# Side-chain swaps in a minibinder for a bacterial 2OG-Fe(II) oxygenase family protein

The target is a bacterial 2OG-Fe(II) oxygenase family protein.

Target sequence: MGELGLAGERLLKLTALGFELPINTFTDLTRNGWHHMRVLRFPPQTSTMSSGIGAHTDYGLLVIAAQDDVGGLYIRPPVEGERRNRNWLPGESSAGMFEHDDPWTFVTPVQNVWTVFPGDILQFMTCGQLLSTPHKVRLNTRERFACAYFHEPNFEACAYQVFEPSGNERIHYGEHFTSMFMRCYPDRITTQ

Starting binder: GRRRRGEVEVLKFPLKDLTEEEIREQARELREALNEARENGLKGVSIIFQLVNDPSLLRRRRR

Structure prediction before any mutation:
Amino acid sequence: MGELGLAGERLLKLTALGFELPINTFTDLTRNGWHHMRVLRFPPQTSTMSSGIGAHTDYGLLVIAAQDDVGGLYIRPPVEGERRNRNWLPGESSAGMFEHDDPWTFVTPVQNVWTVFPGDILQFMTCGQLLSTPHKVRLNTRERFACAYFHEPNFEACAYQVFEPSGNERIHYGEHFTSMFMRCYPDRITTQ
Amino acid sequence: GRRRRGEVEVLKFPLKDLTEEEIREQARELREALNEARENGLKGVSIIFQLVNDPSLLRRRRR
């Protein structure tokens, strides 16, 4: 497990302790976690194309992101009276949520700083007390590179609500991930 | 009340490897942010973290 994986584990331990939970509450789910990384290239904007990635939340526990010095990442700040979608429920998709509505907070690039967002599973497990972060990417006038490391549960993990552990609500992470992937790429399935 | 734009809560932590004892110490800032939200009647908080190498940046809670 590289430096980002160790950082992800520390942040999850820190998060559990912040909620006054046993330190391994979240890291118990990350043994053989579905961690992955993407290097992202965004072209310069054109007269007809200025969106890089539409507004969304990520599916798992944490996203640890780095960017070059160009800029393009925006996050949704808290807005009084505004509800956040529970992306794991039918009818509450976070895709495109608030895309064209102000405000959005620009994440200023800073050298050697990684920005970390909670994802859907962390929102679910904390019973909505720590919200997943809606974010989007706008194209800029220059080519832009970013790196996103996803710190995820084990693909077979079943998340529970940590303040109601005897309750019945569960999310199977692998099923959630697959459902979100199929929602984004339904026309990629080829059948005969 | 009138709708208001809130500030994004930003908590800064070192990127370096930390002992469990150091992680417990660092967790105080998150615990304080969560307690403040509960005392103000909020059901949930929007928090992002920043992992930083330069200790001088750790004293800042917001961007």
């Amino acid at each position: 497990m590289g430096e980002l994986g160790l950082a992800g584990e520390r942040l999850l331990k820190l998060t559990a302790l912040g909620f006054e939970l046993p330190i391994n509450t979240f890291t118990d789910l990350t043994r053989n976690g579905w961690h992955h990384m993407r290097v992202l290239r965004f072209p310069p904007q054109t007269s007809t194309m200025s969106s890089g990635i539409g507004a969304h939340t990520d599916y798992g526990l944490l996203v640890i992101a780095a960017q070059d010095d160009v800029g393009g990442l925006y996050i949704r700040p808290p807005v009084e009276g505004e509800r956040r979608n529970r992306n794991w429920l039918p009818g509450e998709s976070s895709a495109g949520m608030f895309e064209h509505d102000d405000p959005w907070t620009f994440v200023t690039p800073v050298q050697n700083v990684w920005t970390v967002f909670p994802g859907d599973i962390l929102q679910f497990m904390t019973c909505g007390q720590l919200l997943s972060t809606p974010h989007k990417v706008r194209l800029n006038t220059r080519e832009r590179f970013a790196c996103a490391y996803f710190h995820e549960p084990n693909f077979e993990a079943c998340a529970y609500q940590v303040f109601e552990p005897s309750g019945n609500e569960r999310i199977h992470y692998g099923e959630h991930f697959t459902s979100m992937f199929m929602r984004c790429y339904p026309d990629r399935i080829t059948t005969q | 009340g009138r709708r208001r734009r809130g500030e994004v809560e930003v908590l800064k932590f070192p990127l370096k490897d930390l002992t469990e004892e150091e992680i417990r110490e660092q967790a105080r800032e998150l615990r304080e942010a969560l307690n403040e939200a509960r005392e103000n009647g909020l059901k949930g908080v929007s928090i992002i973290f920043q992992l930083v190498n330069d200790p001088s940046l750790l004293r800042r809670r917001r961007r």

All structures and binding outcomes here are computed predictions, with no measurements behind them.

## The binder's loops, helix and second strand

Q: Where does the binder swap Asn53Glu stand relative to the template, meaning the best design so far?

A: Level with it in predicted binding. Loop residue Asn53 only grazes target Asn112, while the longer glutamate rests against it. Binder Phe13 also gains contact with target Leu11, but the starting binder remains the template.

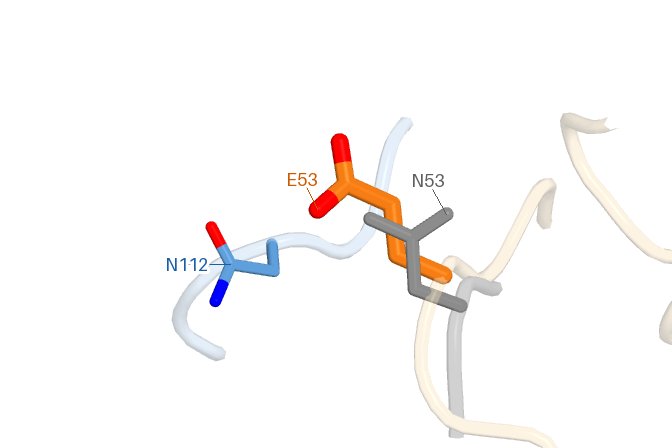
Asn53Glu beside target Asn112, with the old side chain gray, the new one orange and the target blue. Here and below, any dashes link polar atoms that lie close in one sampled model; only those that persist from model to model count as bonds in the text.

Q: Would Ile23Ala/Arg63Tyr disrupt binding?

A: Yes, predicted binding is severely disrupted. In the template, helix residue Ile23 nestles against target Arg10, Lys13 and Leu14, while terminal Arg63 has no lasting contact. This design cannot be placed reliably on the target. Losing isoleucine's nonpolar bulk is the likelier cause, though neither swap is tested alone.

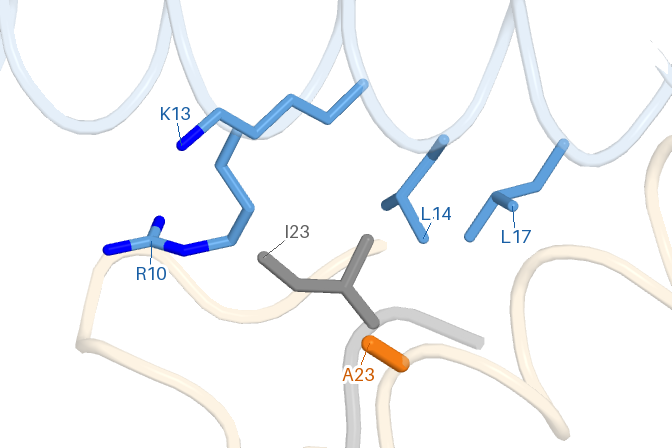
Ile23Ala with target Arg10, Lys13, Leu14 and Leu17.

Q: Is binding enhanced by Gly6Asn?

A: No, modelled binding is essentially unaltered. Loop residue Gly6 makes a backbone hydrogen bond with target Pro78, whereas asparagine only skims target Pro77 through Glu80. Binder Phe13 again reaches target Leu11. The swap is not kept.

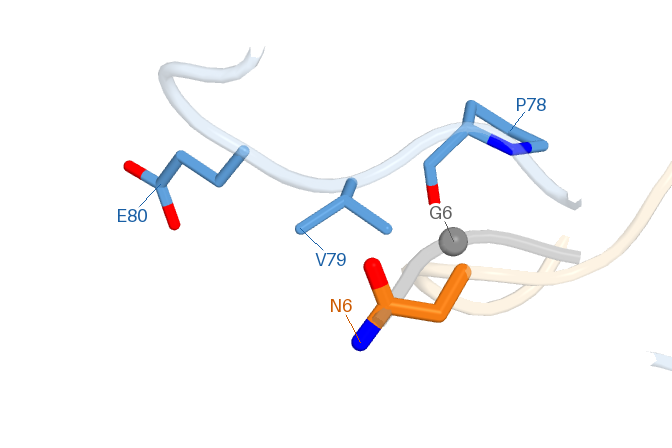
Gly6Asn beside target Pro78, Val79 and Glu80.

Q: Would Gln50Val/Asn53Leu be a step backward?

A: Yes, predicted binding worsens greatly. The template's Gln50, on the second strand, lies against target Val113, and its Asn53 brushes target Asn112. Making both nonpolar leaves no dependable model of the complex. Those modest contacts do not explain so large a loss, and neither swap can be singled out.

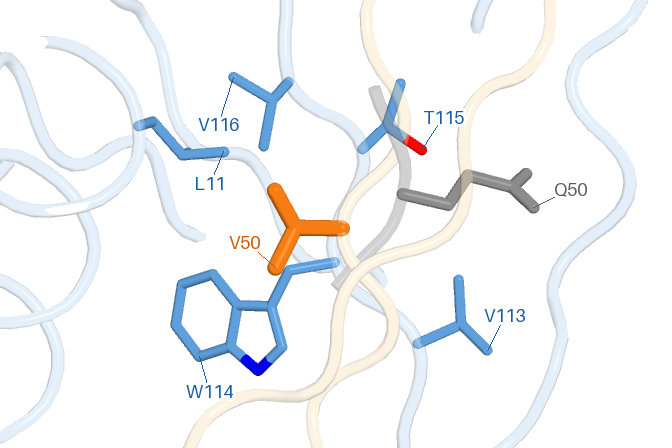
Gln50Val with target Leu11 and Val113 through Val116.

Q: Is Val45Ala likely to strengthen binding?

A: Yes, stronger binding is predicted, and this design becomes the template. Either residue at this loop position makes backbone hydrogen bonds with target Gln129 and Leu131. Binder Phe13 gains contact with target Leu11, but that also happens in neutral designs. Perhaps a smaller side chain fits more easily where the backbones meet.

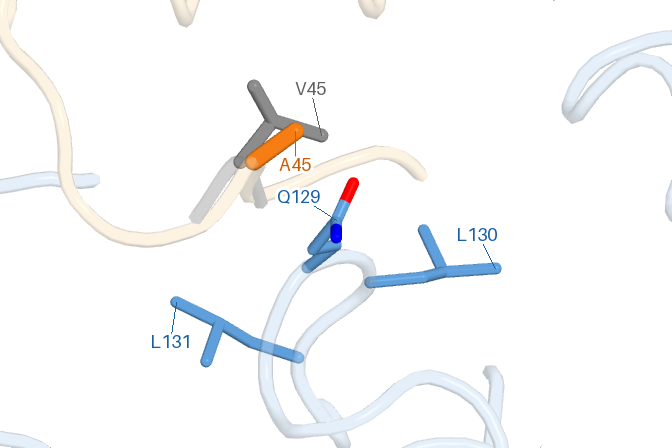
Val45Ala beside target Gln129, Leu130 and Leu131.

Q: Where does Ala27Ser/Phe49Gln stand against the template?

A: Far behind in predicted binding, with no trustworthy placement on the target. The template's Ala27 sits against target Leu14 and Leu17. Its strand residue Phe49 touches target Leu11 and Val116 and shares a backbone hydrogen bond with the latter. Polar groups probably suit these greasy surfaces poorly, although the two effects cannot be separated.

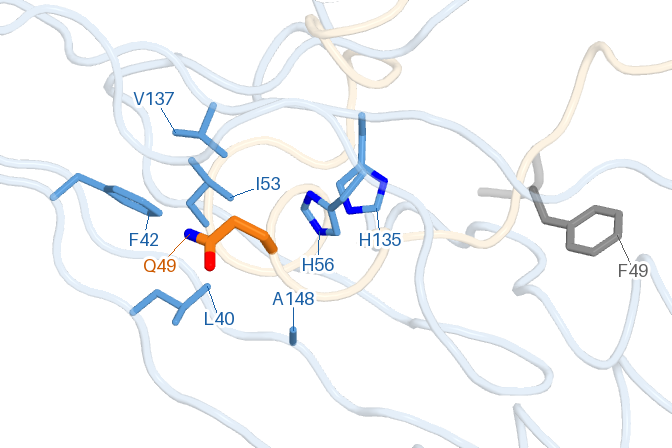
Phe49Gln, overlaid on the template's pose, with target Leu40, Phe42, Ile53, His56, His135, Val137 and Ala148.

## Around target Arg10 and Leu14

Q: Would Ile23Ala/Gln26Leu disrupt binding?

A: Yes, modelled binding falls sharply. Binder Ile23 spans target Arg10, Lys13 and Leu14, but alanine scarcely reaches Leu14. The new Leu26 presses on that leucine, which glutamine only brushes.

Binder Leu18, Glu20 and Arg24 lose their respective contacts with target Arg10, Ile23 and Leu17. New contacts from binder Arg38 to target Gln129 and binder Leu42 to target Pro78 do not compensate. Both designs containing Ile23Ala fare badly, which implicates that swap without isolating it.

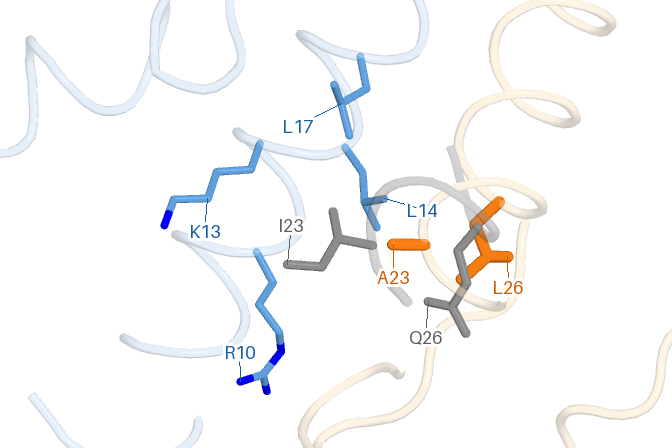
Ile23Ala/Gln26Leu with target Arg10, Lys13, Leu14 and Leu17.

Q: Does Asp17Pro/Leu18Val enhance binding?

A: Yes, predicted binding is enhanced, and both swaps join Ala45 in the template. Binder Asp17 forms a salt bridge with target Arg10, and binder Leu18 leans on the same arginine, yet their replacements hardly touch it. The contacts therefore do not explain the gain. Proline may stiffen this loop in a useful shape, but neither swap can take the credit alone.

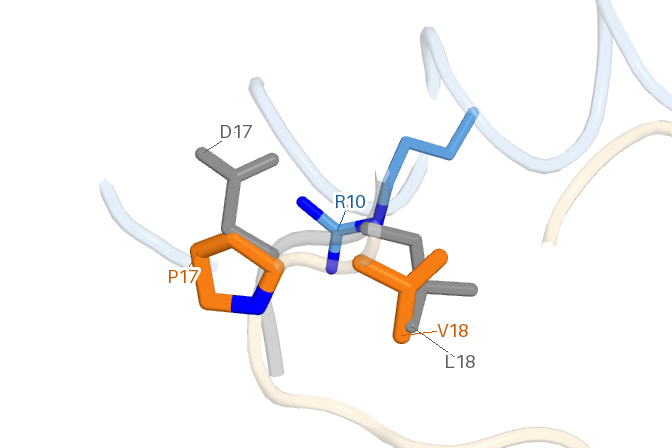
Asp17Pro/Leu18Val beside target Arg10.

## The edges of the strand and helix

Q: Would Asn53Glu be a step backward on this template?

A: No, the prediction is more like standing still. This time both residues merely graze target Asn112, and binder Arg3 loses contact with target Val79. Position 53 seems indifferent to the added negative charge, and asparagine stays.

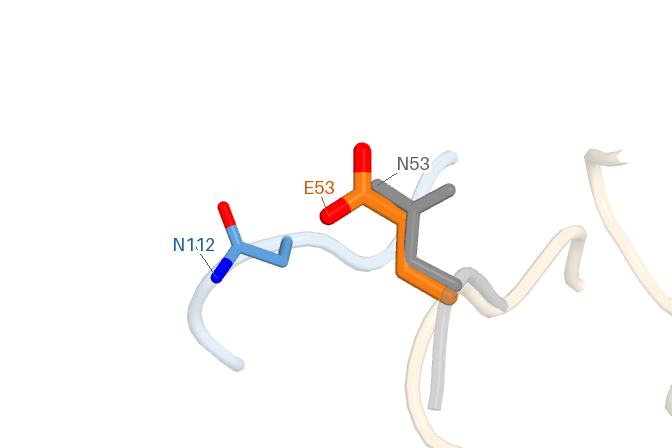
Asn53Glu next to target Asn112.

Q: Is Glu20Leu/Arg24Gln likely to strengthen binding?

A: No, it is predicted to be neutral and is not kept. On the binder's helix, Glu20 rests on target Ile23 and Arg24 on target Leu17. Both contacts fade with the swaps, and binder Leu30 leaves target Gly18, suggesting that these contacts are dispensable.

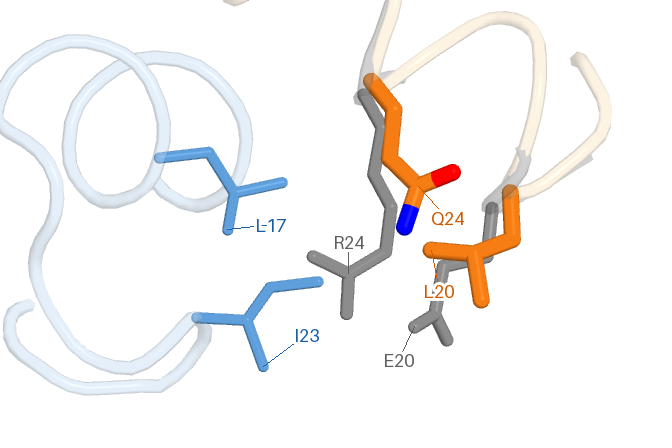
Glu20Leu/Arg24Gln with target Leu17 and Ile23.

## The binder's N-terminal loop

Q: How does Arg5Leu compare with the template?

A: Level in computed binding, so arginine stays. Binder Arg5 touches target Pro103 and hydrogen bonds to Thr105. Leucine instead lies along target Pro78, Val79 and Glu80. The backbone bond to Pro78 passes from binder Gly6 to Leu5, and the one to Glu80 from binder Arg4 to Arg3. The loop apparently can slide by one residue at little cost.

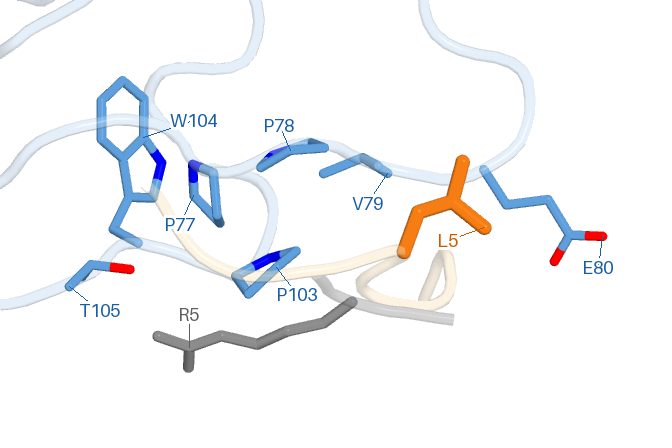
Arg5Leu with target Pro77 through Glu80 and Pro103 through Thr105.

Q: Would Val8Ile disrupt binding?

A: No, modelled binding looks undisturbed. Both branched, nonpolar side chains settle against target Ile75 and Pro77. The extra carbon brings no evident benefit, so valine stays.

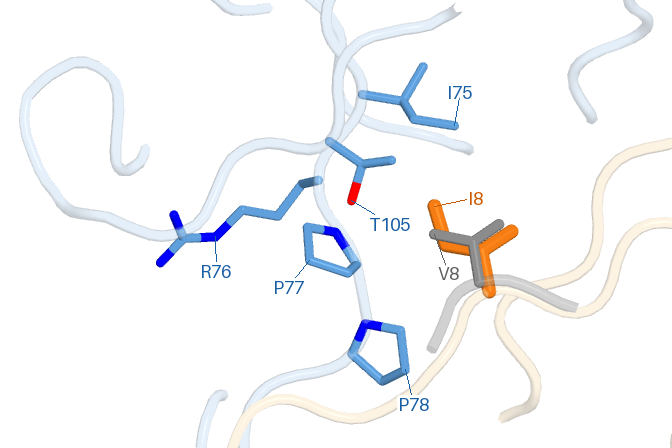
Val8Ile with target Ile75 through Pro78 and Thr105.

Q: Is binding enhanced by Arg4Tyr?

A: No, it is predicted to be essentially unaltered. Binder Arg4 lies against target Glu80 and bonds to its backbone. Tyrosine moves to target Pro77 and Pro103, while binder Arg5 loses its hold on target Pro103 and Thr105. Aromatic rings pair well with proline, so this may be an even trade. The template is unchanged.

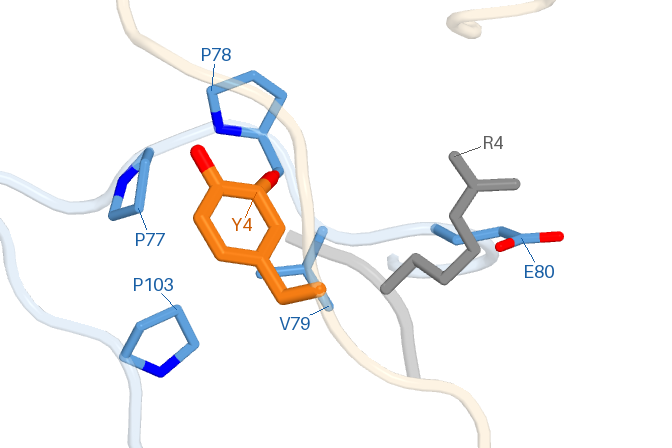
Arg4Tyr with target Pro77 through Glu80 and Pro103.

## Along the target's strand and loops

Q: Would Gln50Arg/Leu57Glu set the binder back?

A: No, predicted binding holds steady, and neither swap is kept. Arginine preserves glutamine's contact with target Val113 and adds a hydrogen bond to Thr115. In the binder's tail, Leu57 skims target Val113, whereas glutamate finds no stable partner. Position 50 appears to accept another long polar side chain.

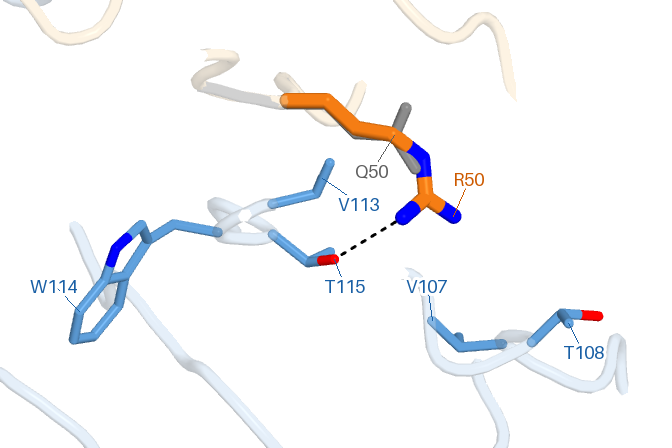
Gln50Arg with target Val107, Thr108 and Val113 through Thr115.

Q: Is Glu7Ala likely to strengthen binding?

A: No, it is expected to be neutral. Either residue at this loop position only brushes target Pro78, so the charge and length probably matter little. Glutamate stays.

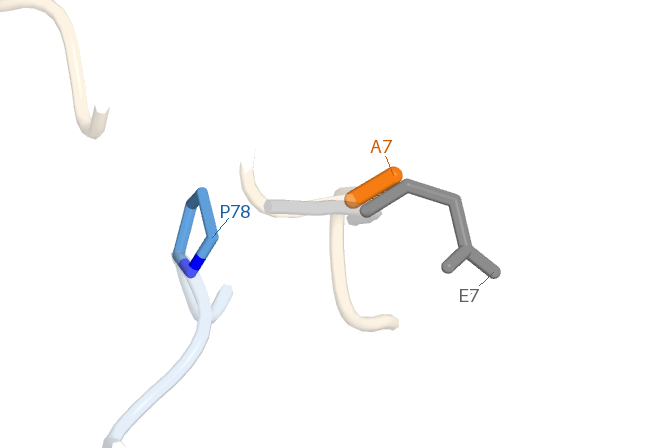
Glu7Ala beside target Pro78.

Q: Where does Ala45Arg stand relative to the template?

A: Behind it in predicted binding, so alanine stays. The backbone hydrogen bonds with target Gln129 and Leu131 persist, and binder Ser46 even gains a hydrogen bond to target Arg84. No lost contact explains the decline, but alanine's lead over both valine and arginine suggests that this spot prefers a small side chain.

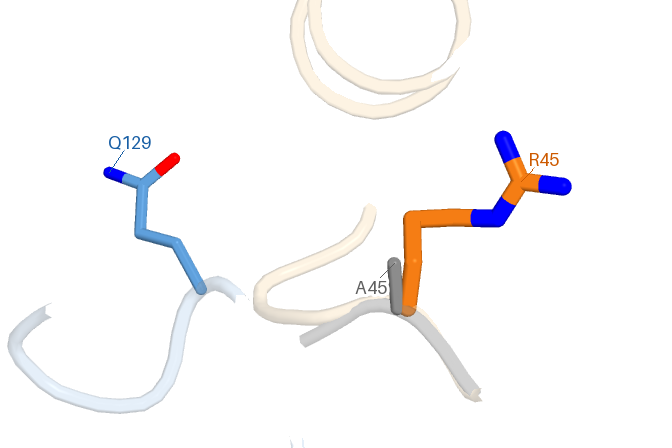
Ala45Arg beside target Gln129.

Q: Would Arg31Leu disrupt binding?

A: No, computed binding looks undisturbed. Both side chains reach from the binder's helix to target Gly18 and Glu20. Arginine's contribution is therefore probably packing more than charge, despite the nearby glutamate. The swap is not kept.

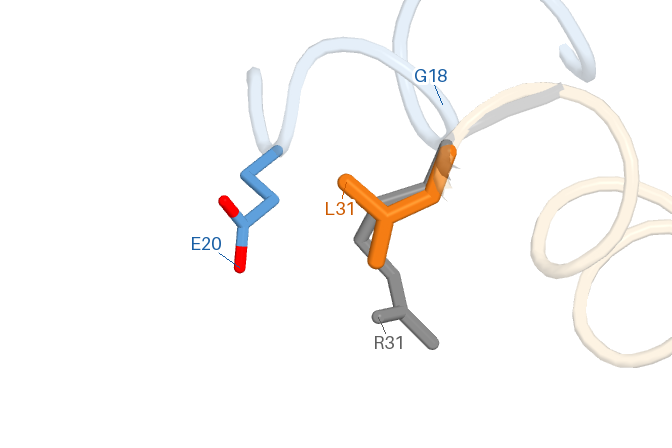
Arg31Leu with target Gly18 and Glu20.

## The whole interface

The best design by prediction carries Asp17Pro/Leu18Val/Val45Ala: GRRRRGEVEVLKFPLKPVTEEEIREQARELREALNEARENGLKGASIIFQLVNDPSLLRRRRR

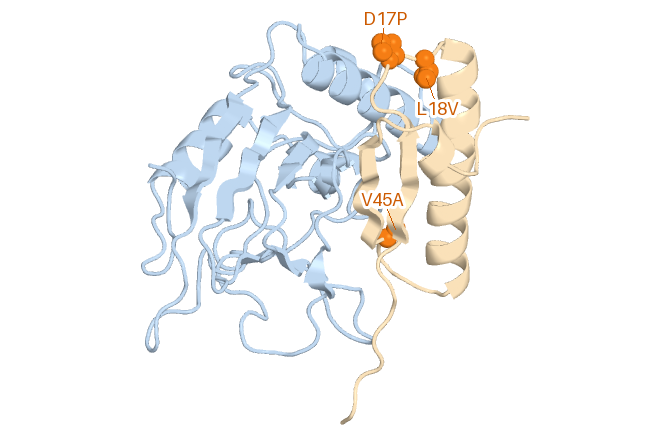
The final complex, with the target pale blue, the binder pale orange and side chains that differ from the start as orange spheres.

The predictions favor a nonpolar face on the binder's helix, with Ile23, Ala27 and Leu30 around target Leu14 and Leu34 on target Phe19. Beside it, binder Phe49 and Leu51 pair with the backbone of target Val116 and Trp114 while covering target Leu11. Binder Phe13, Ile47 and Ile48 extend this packing, though they, like Leu30, Leu34 and Leu51, are never varied.

The predictions also favor small alanine at binder position 45, where the backbone bonds to the target, and Pro17 together with Val18. Binder positions 4 through 8, 20, 24 and 31 tolerate the swaps tried without benefit, and an added contact alone is no sign of better predicted binding.

They disfavor arginine at position 45. On the evidence of paired swaps, they also argue against shrinking Ile23, making Ala27 and Phe49 polar together, and making Gln50 and Asn53 nonpolar together.